Designing a nanobody against a bacterial 2Fe-2S domain protein

The surface this nanobody covers is a largely helical face of a bacterial 2Fe-2S iron-sulfur cluster binding domain-containing protein, where charged side chains lie among aromatic and aliphatic ones. All structures and binding effects described here come from computation, and none from laboratory measurement.

Target sequence: MLVVFKDVGLEVEATGGENLLELARRAGAPTGSHCGGVCACSKCHVYVTADPGVVTVMQDDERDMLDLAARELRDDSRLSCQTRVVGDGRCEVRISEESFRAYLDDHHEDRGRLVALWRRSR

Starting nanobody: QVQLQESGGGLVQAGGSLRLSCAVSGSSPSQMDMDWYRQAPGKQRELVASLSVDGITYYADSVKGRFTITRDNAKNTVYLQMNSLKPEDTAVYYCHALYISYGDDFEIDEYWGQGTQVTVSS

Predicted starting complex, target first:
Amino acid sequence: MLVVFKDVGLEVEATGGENLLELARRAGAPTGSHCGGVCACSKCHVYVTADPGVVTVMQDDERDMLDLAARELRDDSRLSCQTRVVGDGRCEVRISEESFRAYLDDHHEDRGRLVALWRRSR
Amino acid sequence: QVQLQESGGGLVQAGGSLRLSCAVSGSSPSQMDMDWYRQAPGKQRELVASLSVDGITYYADSVKGRFTITRDNAKNTVYLQMNSLKPEDTAVYYCHALYISYGDDFEIDEYWGQGTQVTVSS
């Protein structure tokens, strides 16, 4: 099944059990991370639109981290490192501003590529 | 409309210093990632220094410890202080800004100055 990173028009095939941060990195999508995916920060914060049963249910640790630290928290907010693809169906991901900025701070050379991807997807 | 105009380039002897200025109009430099790129004859344009909206700096290895990027929001100006200049620093230097915003729509805007020539004589 395909996960779509809507902001940059990138898709990746999920092979089961992968989380959205791992998939973003394979796709080249600009999703940041500071804690290495251990639910200790909100820098992998994304917005997820998915069919029922496609992704794992948010656990208390994830909810607590989002409530504590996430910027621009929304009903569809998830931590990409805590959200695993476990079903088949629609899964669309939008990258939060804080995650995108964390990515850019670690990948300064990607600015040109990201602008080109954004323009192509729009 | 955002406009960027560089100044301060010129001819300088090796070991000397120059300060480049980038005047920003149409927006504040505090609301954008501000960068300096350079392009030497026959080479690709390369990122030299960055200053993010959050104050995170980046420097290419070839200039680290010699160049400093700063901004003065009261003057709407970004600076590149270049010390201990070497002949390999000879290039056209470009001011660049990346404006990234999220709302209902993802937006990335990119702005370039016209460039200023820096020539370092041996």

Numbering runs sequentially along each chain and follows no antibody scheme. Every substitution is in the binder, and each round modifies the running best, initially the starting nanobody.

Problem 1. Only predicted gains in binding are worth keeping. Does Ile100→Glu qualify?

Solution. It doesn't; predicted binding drops sharply. Ile100, in CDR3, packs against the target's Phe100, whereas the variant has no reliable pose. A charged carboxylate is probably a poor partner for that ring.

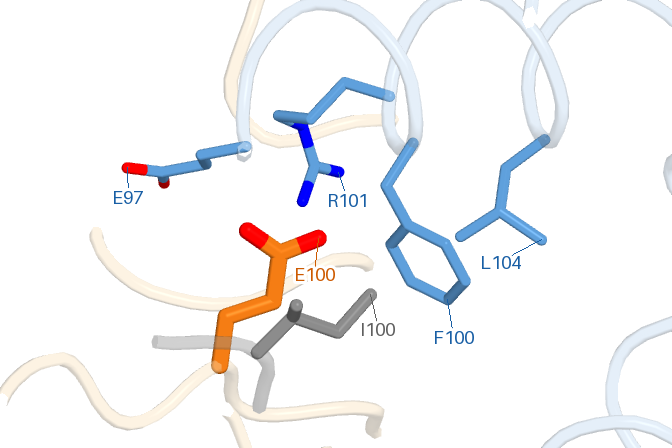
Ile100→Glu laid onto the earlier pose near target Phe100 and Leu104, with the old side chain gray, the new orange and target residues blue. Here and below, any dashes link polar atoms that lie close in one sampled model; the description keeps to bonds found in a majority of the models.

Problem 2. Would Tyr58→Trp + Leu98→Thr + Phe106→His make the binder better?

Solution. Probably not; predicted binding is worse. Tyr58 in CDR2 rests on target His108, while in CDR3 Leu98 meets target Arg111 and Phe106 meets target Asp7, Phe100 and Trp118. The variant cannot be placed with confidence, so the cause stays open.

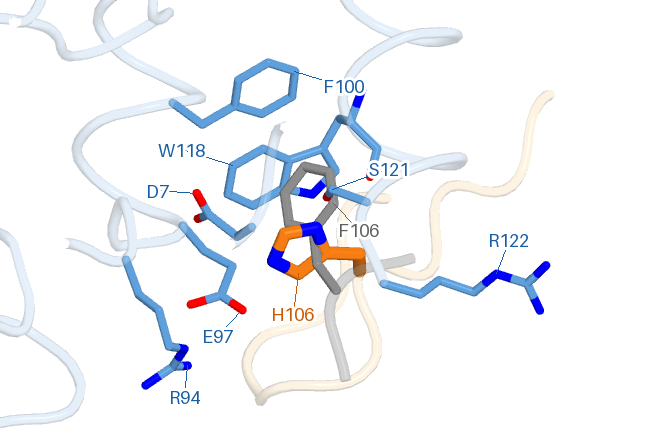
Phe106→His near target Asp7, Phe100 and Trp118.

Problem 3. Which way does predicted affinity move with Asp35→Tyr + Ile108→Glu?

Solution. Steeply downward, with no dependable pose. Asp35 in CDR1 forms a salt bridge with target Arg111, and Ile108 in CDR3 lies against target Phe100, Val115 and Trp118. Removing the charge pair or charging that hydrophobic patch could each be costly.

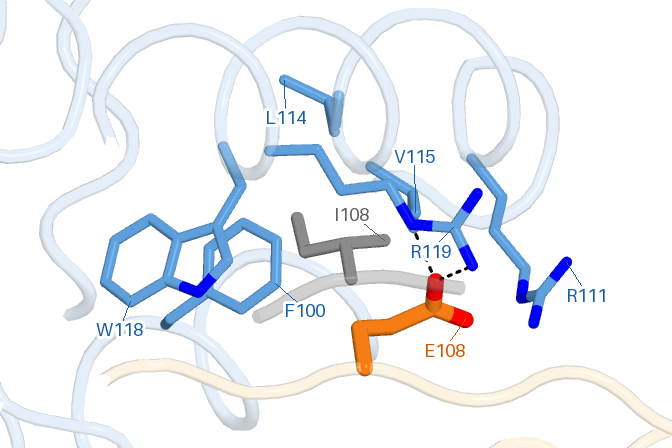
Ile108→Glu near target Phe100, Val115 and Trp118.

Problem 4. Would Leu98→Tyr + Asp104→Gln hurt how the binder sticks?

Solution. Yes, it is predicted to hurt badly, leaving the pose uncertain. Asp104 in CDR3 only grazes target Arg94, whereas Leu98 sits against target Arg111. A poor fit for tyrosine is plausible, but neither change is tested alone.

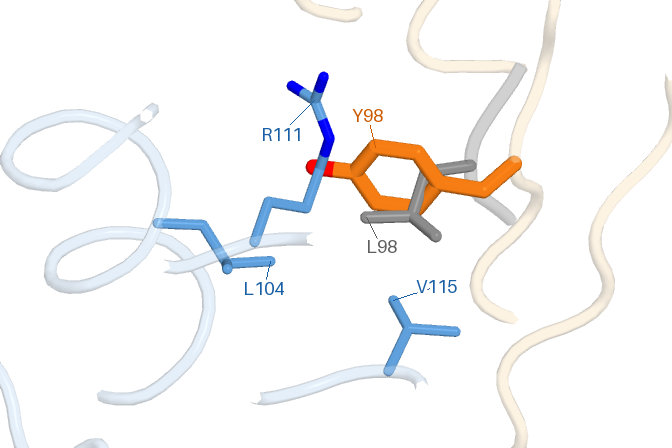
Leu98→Tyr near target Arg111 and Val115.

Problem 5. Is predicted binding enhanced by Ser50→Trp + Asp105→Gln + Glu110→Val?

Solution. No, it is greatly diminished, and no convincing pose emerges. Ser50 in CDR2 hydrogen-bonds to target Arg111. In CDR3, Asp105 brushes target Arg94 and Arg122, and Glu110 touches target Val115. Tryptophan may crowd the serine's site, though two negative charges also disappear.

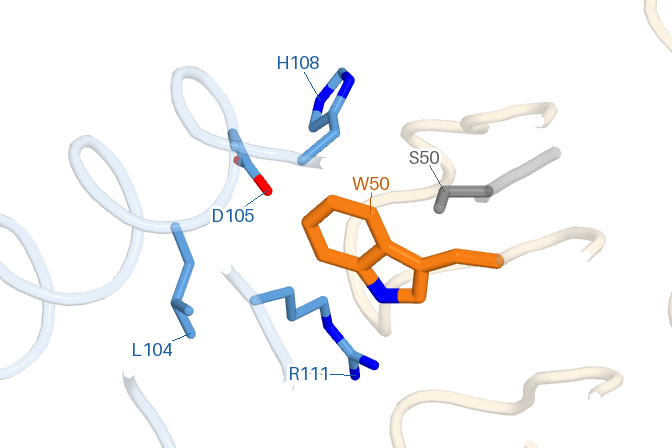
Ser50→Trp near target His108 and Arg111.

Problem 6. Does Asp33→Phe + Asp35→Tyr + Ile56→Arg qualify as a predicted improvement?

Solution. It doesn't; modelled binding falls heavily, without a settled pose. Asp33 in CDR1 pairs with target Arg101 and Arg111, Asp35 shares that Arg111, and Ile56 in CDR2 leans on target Asp105. Aromatic rings cannot make those salt bridges, which likely contributes.

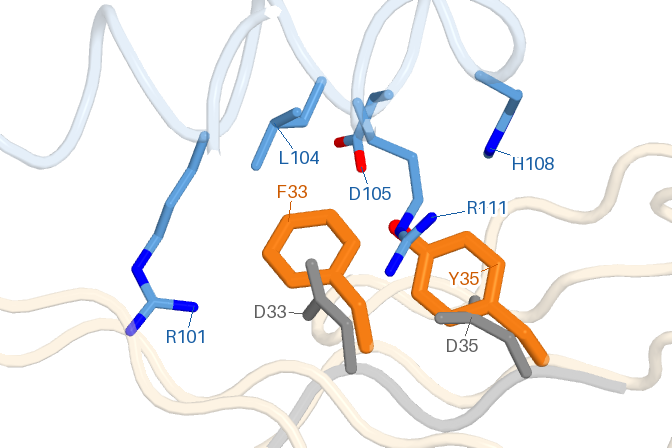
Asp33→Phe + Asp35→Tyr near target Arg101 and Arg111.

Problem 7. Would Phe106→Leu make the binder better?

Solution. Probably, yes; predicted binding improves, and this becomes the running best. Leucine keeps the packing against target Asp7, Phe100 and Trp118 and the backbone hydrogen bonds to target Trp118 and Arg122. The binder's Tyr102 gains a hydrogen bond to the backbone of target Ser96, so the smaller side chain may let CDR3 settle more comfortably.

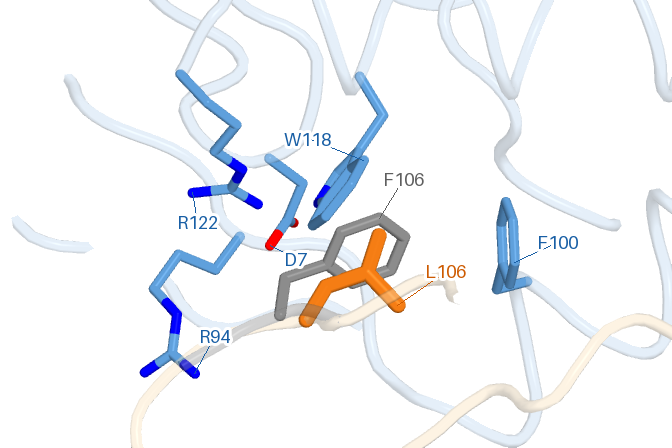
Phe106→Leu near target Asp7, Phe100 and Trp118.

Problem 8. In which direction does Tyr102→Phe + Asp105→Glu move predicted affinity?

Solution. Upward, and both are carried forward. Phe102 gives up the bond to target Ser96, keeps contact with target Glu97 and packs against target Phe100. The longer Glu105 forms a salt bridge with target Arg122, as does the binder's Glu107. These gains seem to outweigh the losses, which include Leu106's backbone bond to target Arg122 and Ile108's contact with target Phe100.

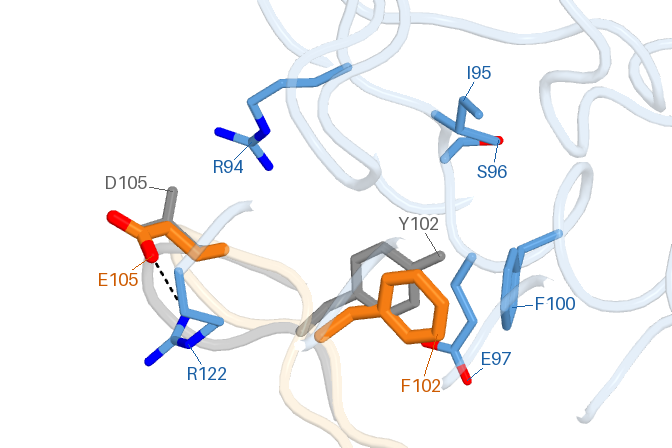
Tyr102→Phe + Asp105→Glu near target Glu97, Phe100 and Arg122.

Problem 9. Would Pro29→Val + Asp54→Thr + Ile56→Ser hurt binding?

Solution. No, it is predicted to help, and all three join the running best. Position 29 in CDR1 makes no lasting contact either way. In CDR2, Asp54 sits near the like-charged target Asp105, whereas threonine hydrogen-bonds to it and packs against target Arg101. Ser56 retains contact with target Asp105 and adds hydrogen bonds to its backbone and to target His108. The binder's Ser50 and Ser52 also gain bonds, to His108 and Asp105 respectively. Trading repulsion for a polar network plausibly explains the joint gain.

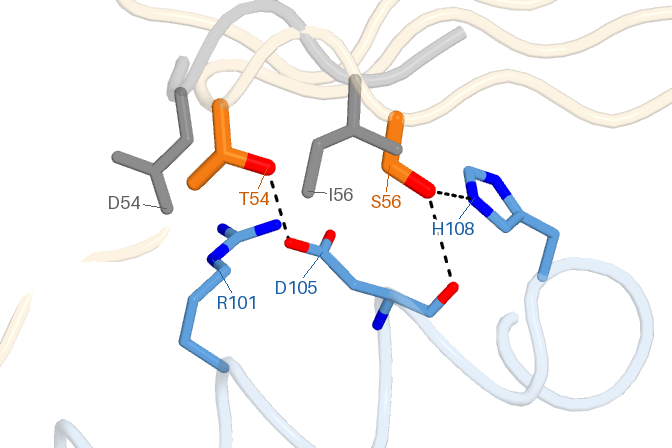
Ile56→Ser + Asp54→Thr near target Arg101, Asp105 and His108.

Problem 10. Is predicted binding enhanced by Ser52→Asn + Leu98→Arg?

Solution. No, it is much diminished, with no trustworthy pose. Ser52 bonds to target Asp105, and Leu98 now contacts target Arg111 and Val115. Arginine could repel that Arg111, and asparagine could disturb the CDR2 network.

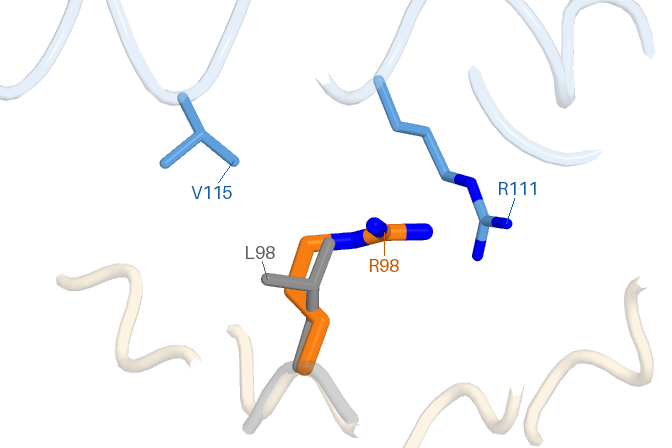
Leu98→Arg laid onto the earlier pose near target Arg111 and Val115.

Problem 11. Does Val53→Ala + Leu106→Tyr earn a place by improving predicted binding?

Solution. It doesn't; predicted binding goes far down. In CDR2, alanine nearly loses valine's contact with target Arg101. Tyr106 hydrogen-bonds to the backbone of target Ile95 and Ser96 but stops packing against target Trp118. The new bonds apparently cannot repay the lost packing.

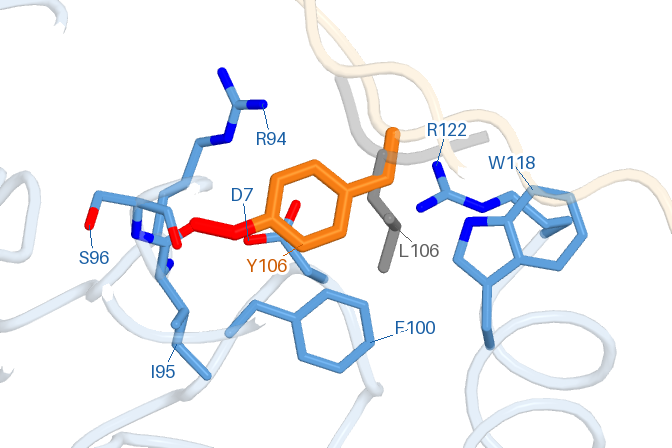
Leu106→Tyr near target Ile95, Ser96 and Trp118.

Problem 12. Would Val53→Gly + Tyr58→Glu + Ile100→Leu make the binder better?

Solution. Probably not; predicted binding looks worse. Leu100 still meets target Phe100, but Gly53 loses target Arg101, and Glu58 puts negative charge beside target Glu109, where tyrosine packs. The binder's Asp33 also loses its salt bridge to Arg101, and Ser50 its bond to target Arg111. Repulsion and weakened arginine contacts may both contribute.

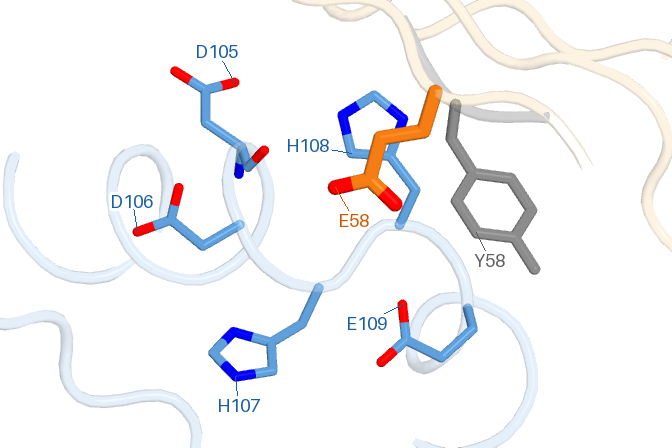
Tyr58→Glu near target His108 and Glu109.

Problem 13. Where does predicted affinity go with Thr54→Asn + Ser56→Phe?

Solution. Downward. Asn54 keeps the hydrogen bond to target Asp105 but leaves target Arg101. Phe56 touches target Asp105 without either of serine's hydrogen bonds, and the binder's Ser50 loses its bond to target His108. The thinner polar network is a likely cause.

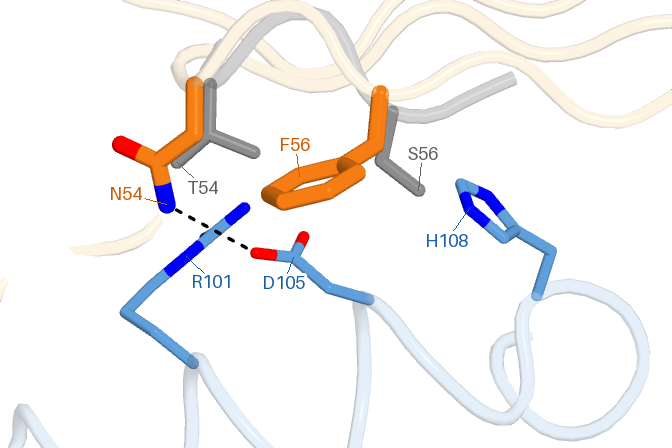
Ser56→Phe + Thr54→Asn near target Arg101, Asp105 and His108.

Problem 14. Would Leu106→Tyr alone hurt binding?

Solution. Yes, it is predicted to hurt. Tyrosine again trades packing on target Trp118 for bonds to the target backbone, and the binder's Ile108 loses target Val115. Leucine seems to fit here better than either aromatic, Phe or Tyr. The larger loss in round 11 suggests that Val53→Ala adds a cost in that pairing.

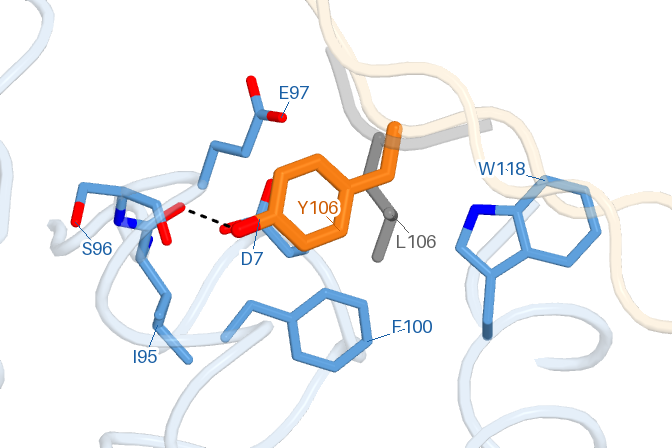
Leu106→Tyr near target Ser96, Phe100 and Trp118.

Problem 15. Does Asp33→Ser + Ser52→Ala enhance predicted binding?

Solution. No, it is severely diminished, and the pose is unresolved. The pair removes the carboxylate bridging target Arg101 and Arg111 and the hydroxyl bonded to target Asp105. Either loss could matter.

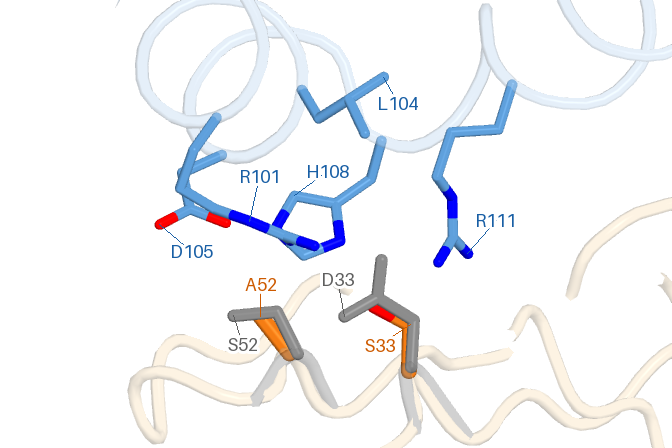
Asp33→Ser + Ser52→Ala laid onto the earlier pose near target Arg101, Asp105 and Arg111.

Problem 16. Does Tyr58→Leu + Leu98→Ile qualify as a predicted gain?

Solution. It doesn't; predicted binding goes down. Leu58 preserves contact with target His108 and Glu109, but Ile98 keeps only target Arg111, losing Val115. The binder's Thr54 and Ile100 also slip off target Arg101 and Phe100, respectively, suggesting a looser overall fit.

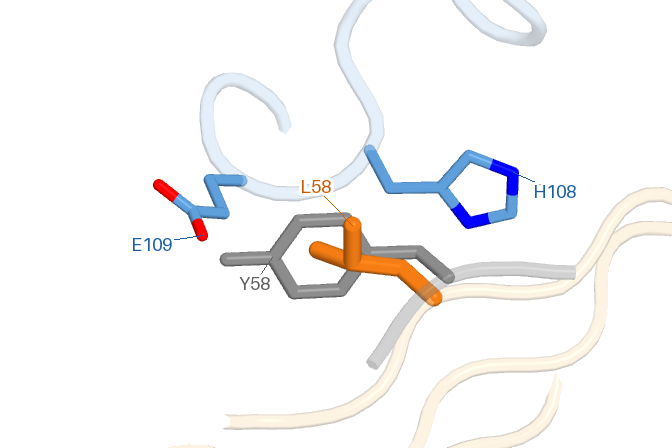
Tyr58→Leu near target His108 and Glu109.

Problem 17. Would Thr54→Ser make the binder better?

Solution. Probably not; predicted binding looks unchanged, so threonine stays. Serine keeps the hydrogen bond to target Asp105 and drops the packing on target Arg101, implying that threonine's methyl group adds little.

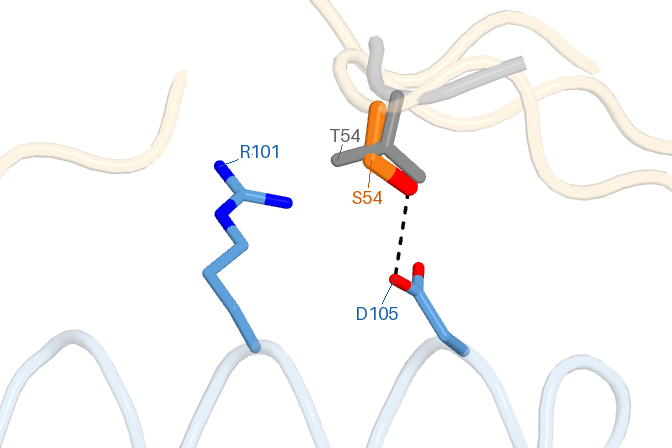
Thr54→Ser near target Arg101 and Asp105.

Problem 18. Which way does predicted affinity move with Glu110→Asp?

Solution. Downward. Both acids form a salt bridge with target Arg119. With aspartate, the binder's Leu98 and Ile108 lose target Val115, although Glu107 gains contact with target Trp118. The shorter side chain may hold its bridge at the expense of nearby packing.

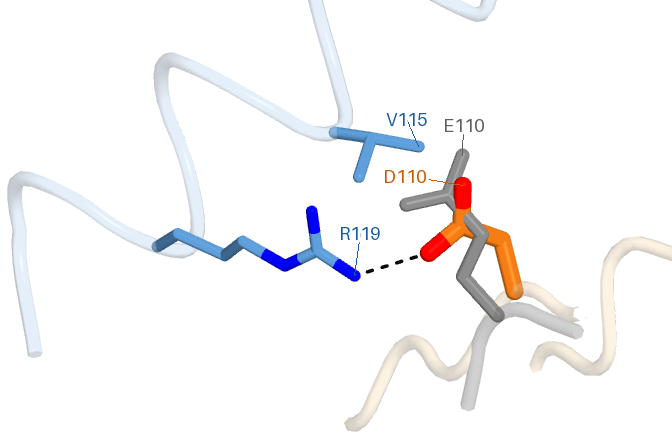
Glu110→Asp near target Val115 and Arg119.

The best design overall comes from round 9 and carries Pro29→Val + Asp54→Thr + Ile56→Ser + Tyr102→Phe + Asp105→Glu + Phe106→Leu. It is predicted to bind far better than the starting nanobody, with a confidently modelled interface.

Final nanobody: QVQLQESGGGLVQAGGSLRLSCAVSGSSVSQMDMDWYRQAPGKQRELVASLSVTGSTYYADSVKGRFTITRDNAKNTVYLQMNSLKPEDTAVYYCHALYISFGDELEIDEYWGQGTQVTVSS

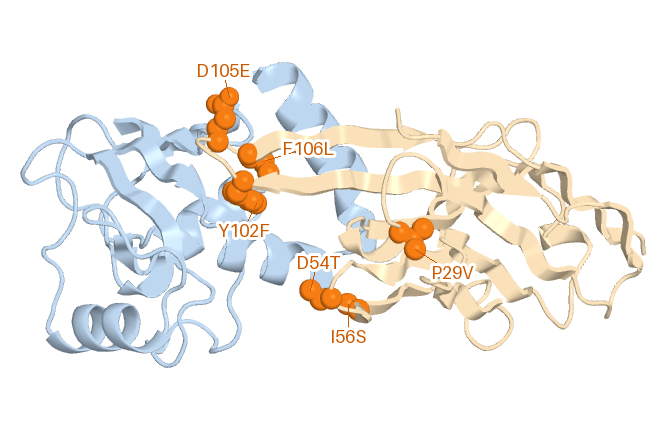
The final complex, with the target pale blue, the binder pale orange and side chains that differ from the start as orange spheres.

Against this target, the predictions favor acids facing the arginines: binder Asp33 and Asp35 at Arg101 and Arg111, Glu105 and Glu107 at Arg122, and Glu110, in preference to aspartate, at Arg119. They favor small hydroxyl side chains at binder positions 50, 52, 54 and 56 around target Asp105 and His108, flanked by Val53 and Tyr58. Over target Phe100, Val115 and Trp118, they favor the binder's hydrophobic Leu98, Ile100, Phe102, Leu106 and Ile108.

The clearest things to avoid are glutamate at binder position 100, tyrosine at 106 and aspartate at 110. Less certainly, since these appear only in combinations, the predictions disfavor removing the CDR1 acids, putting bulky rings in place of the CDR2 serines, and setting like charges beside target Asp105, Glu109 or Arg111.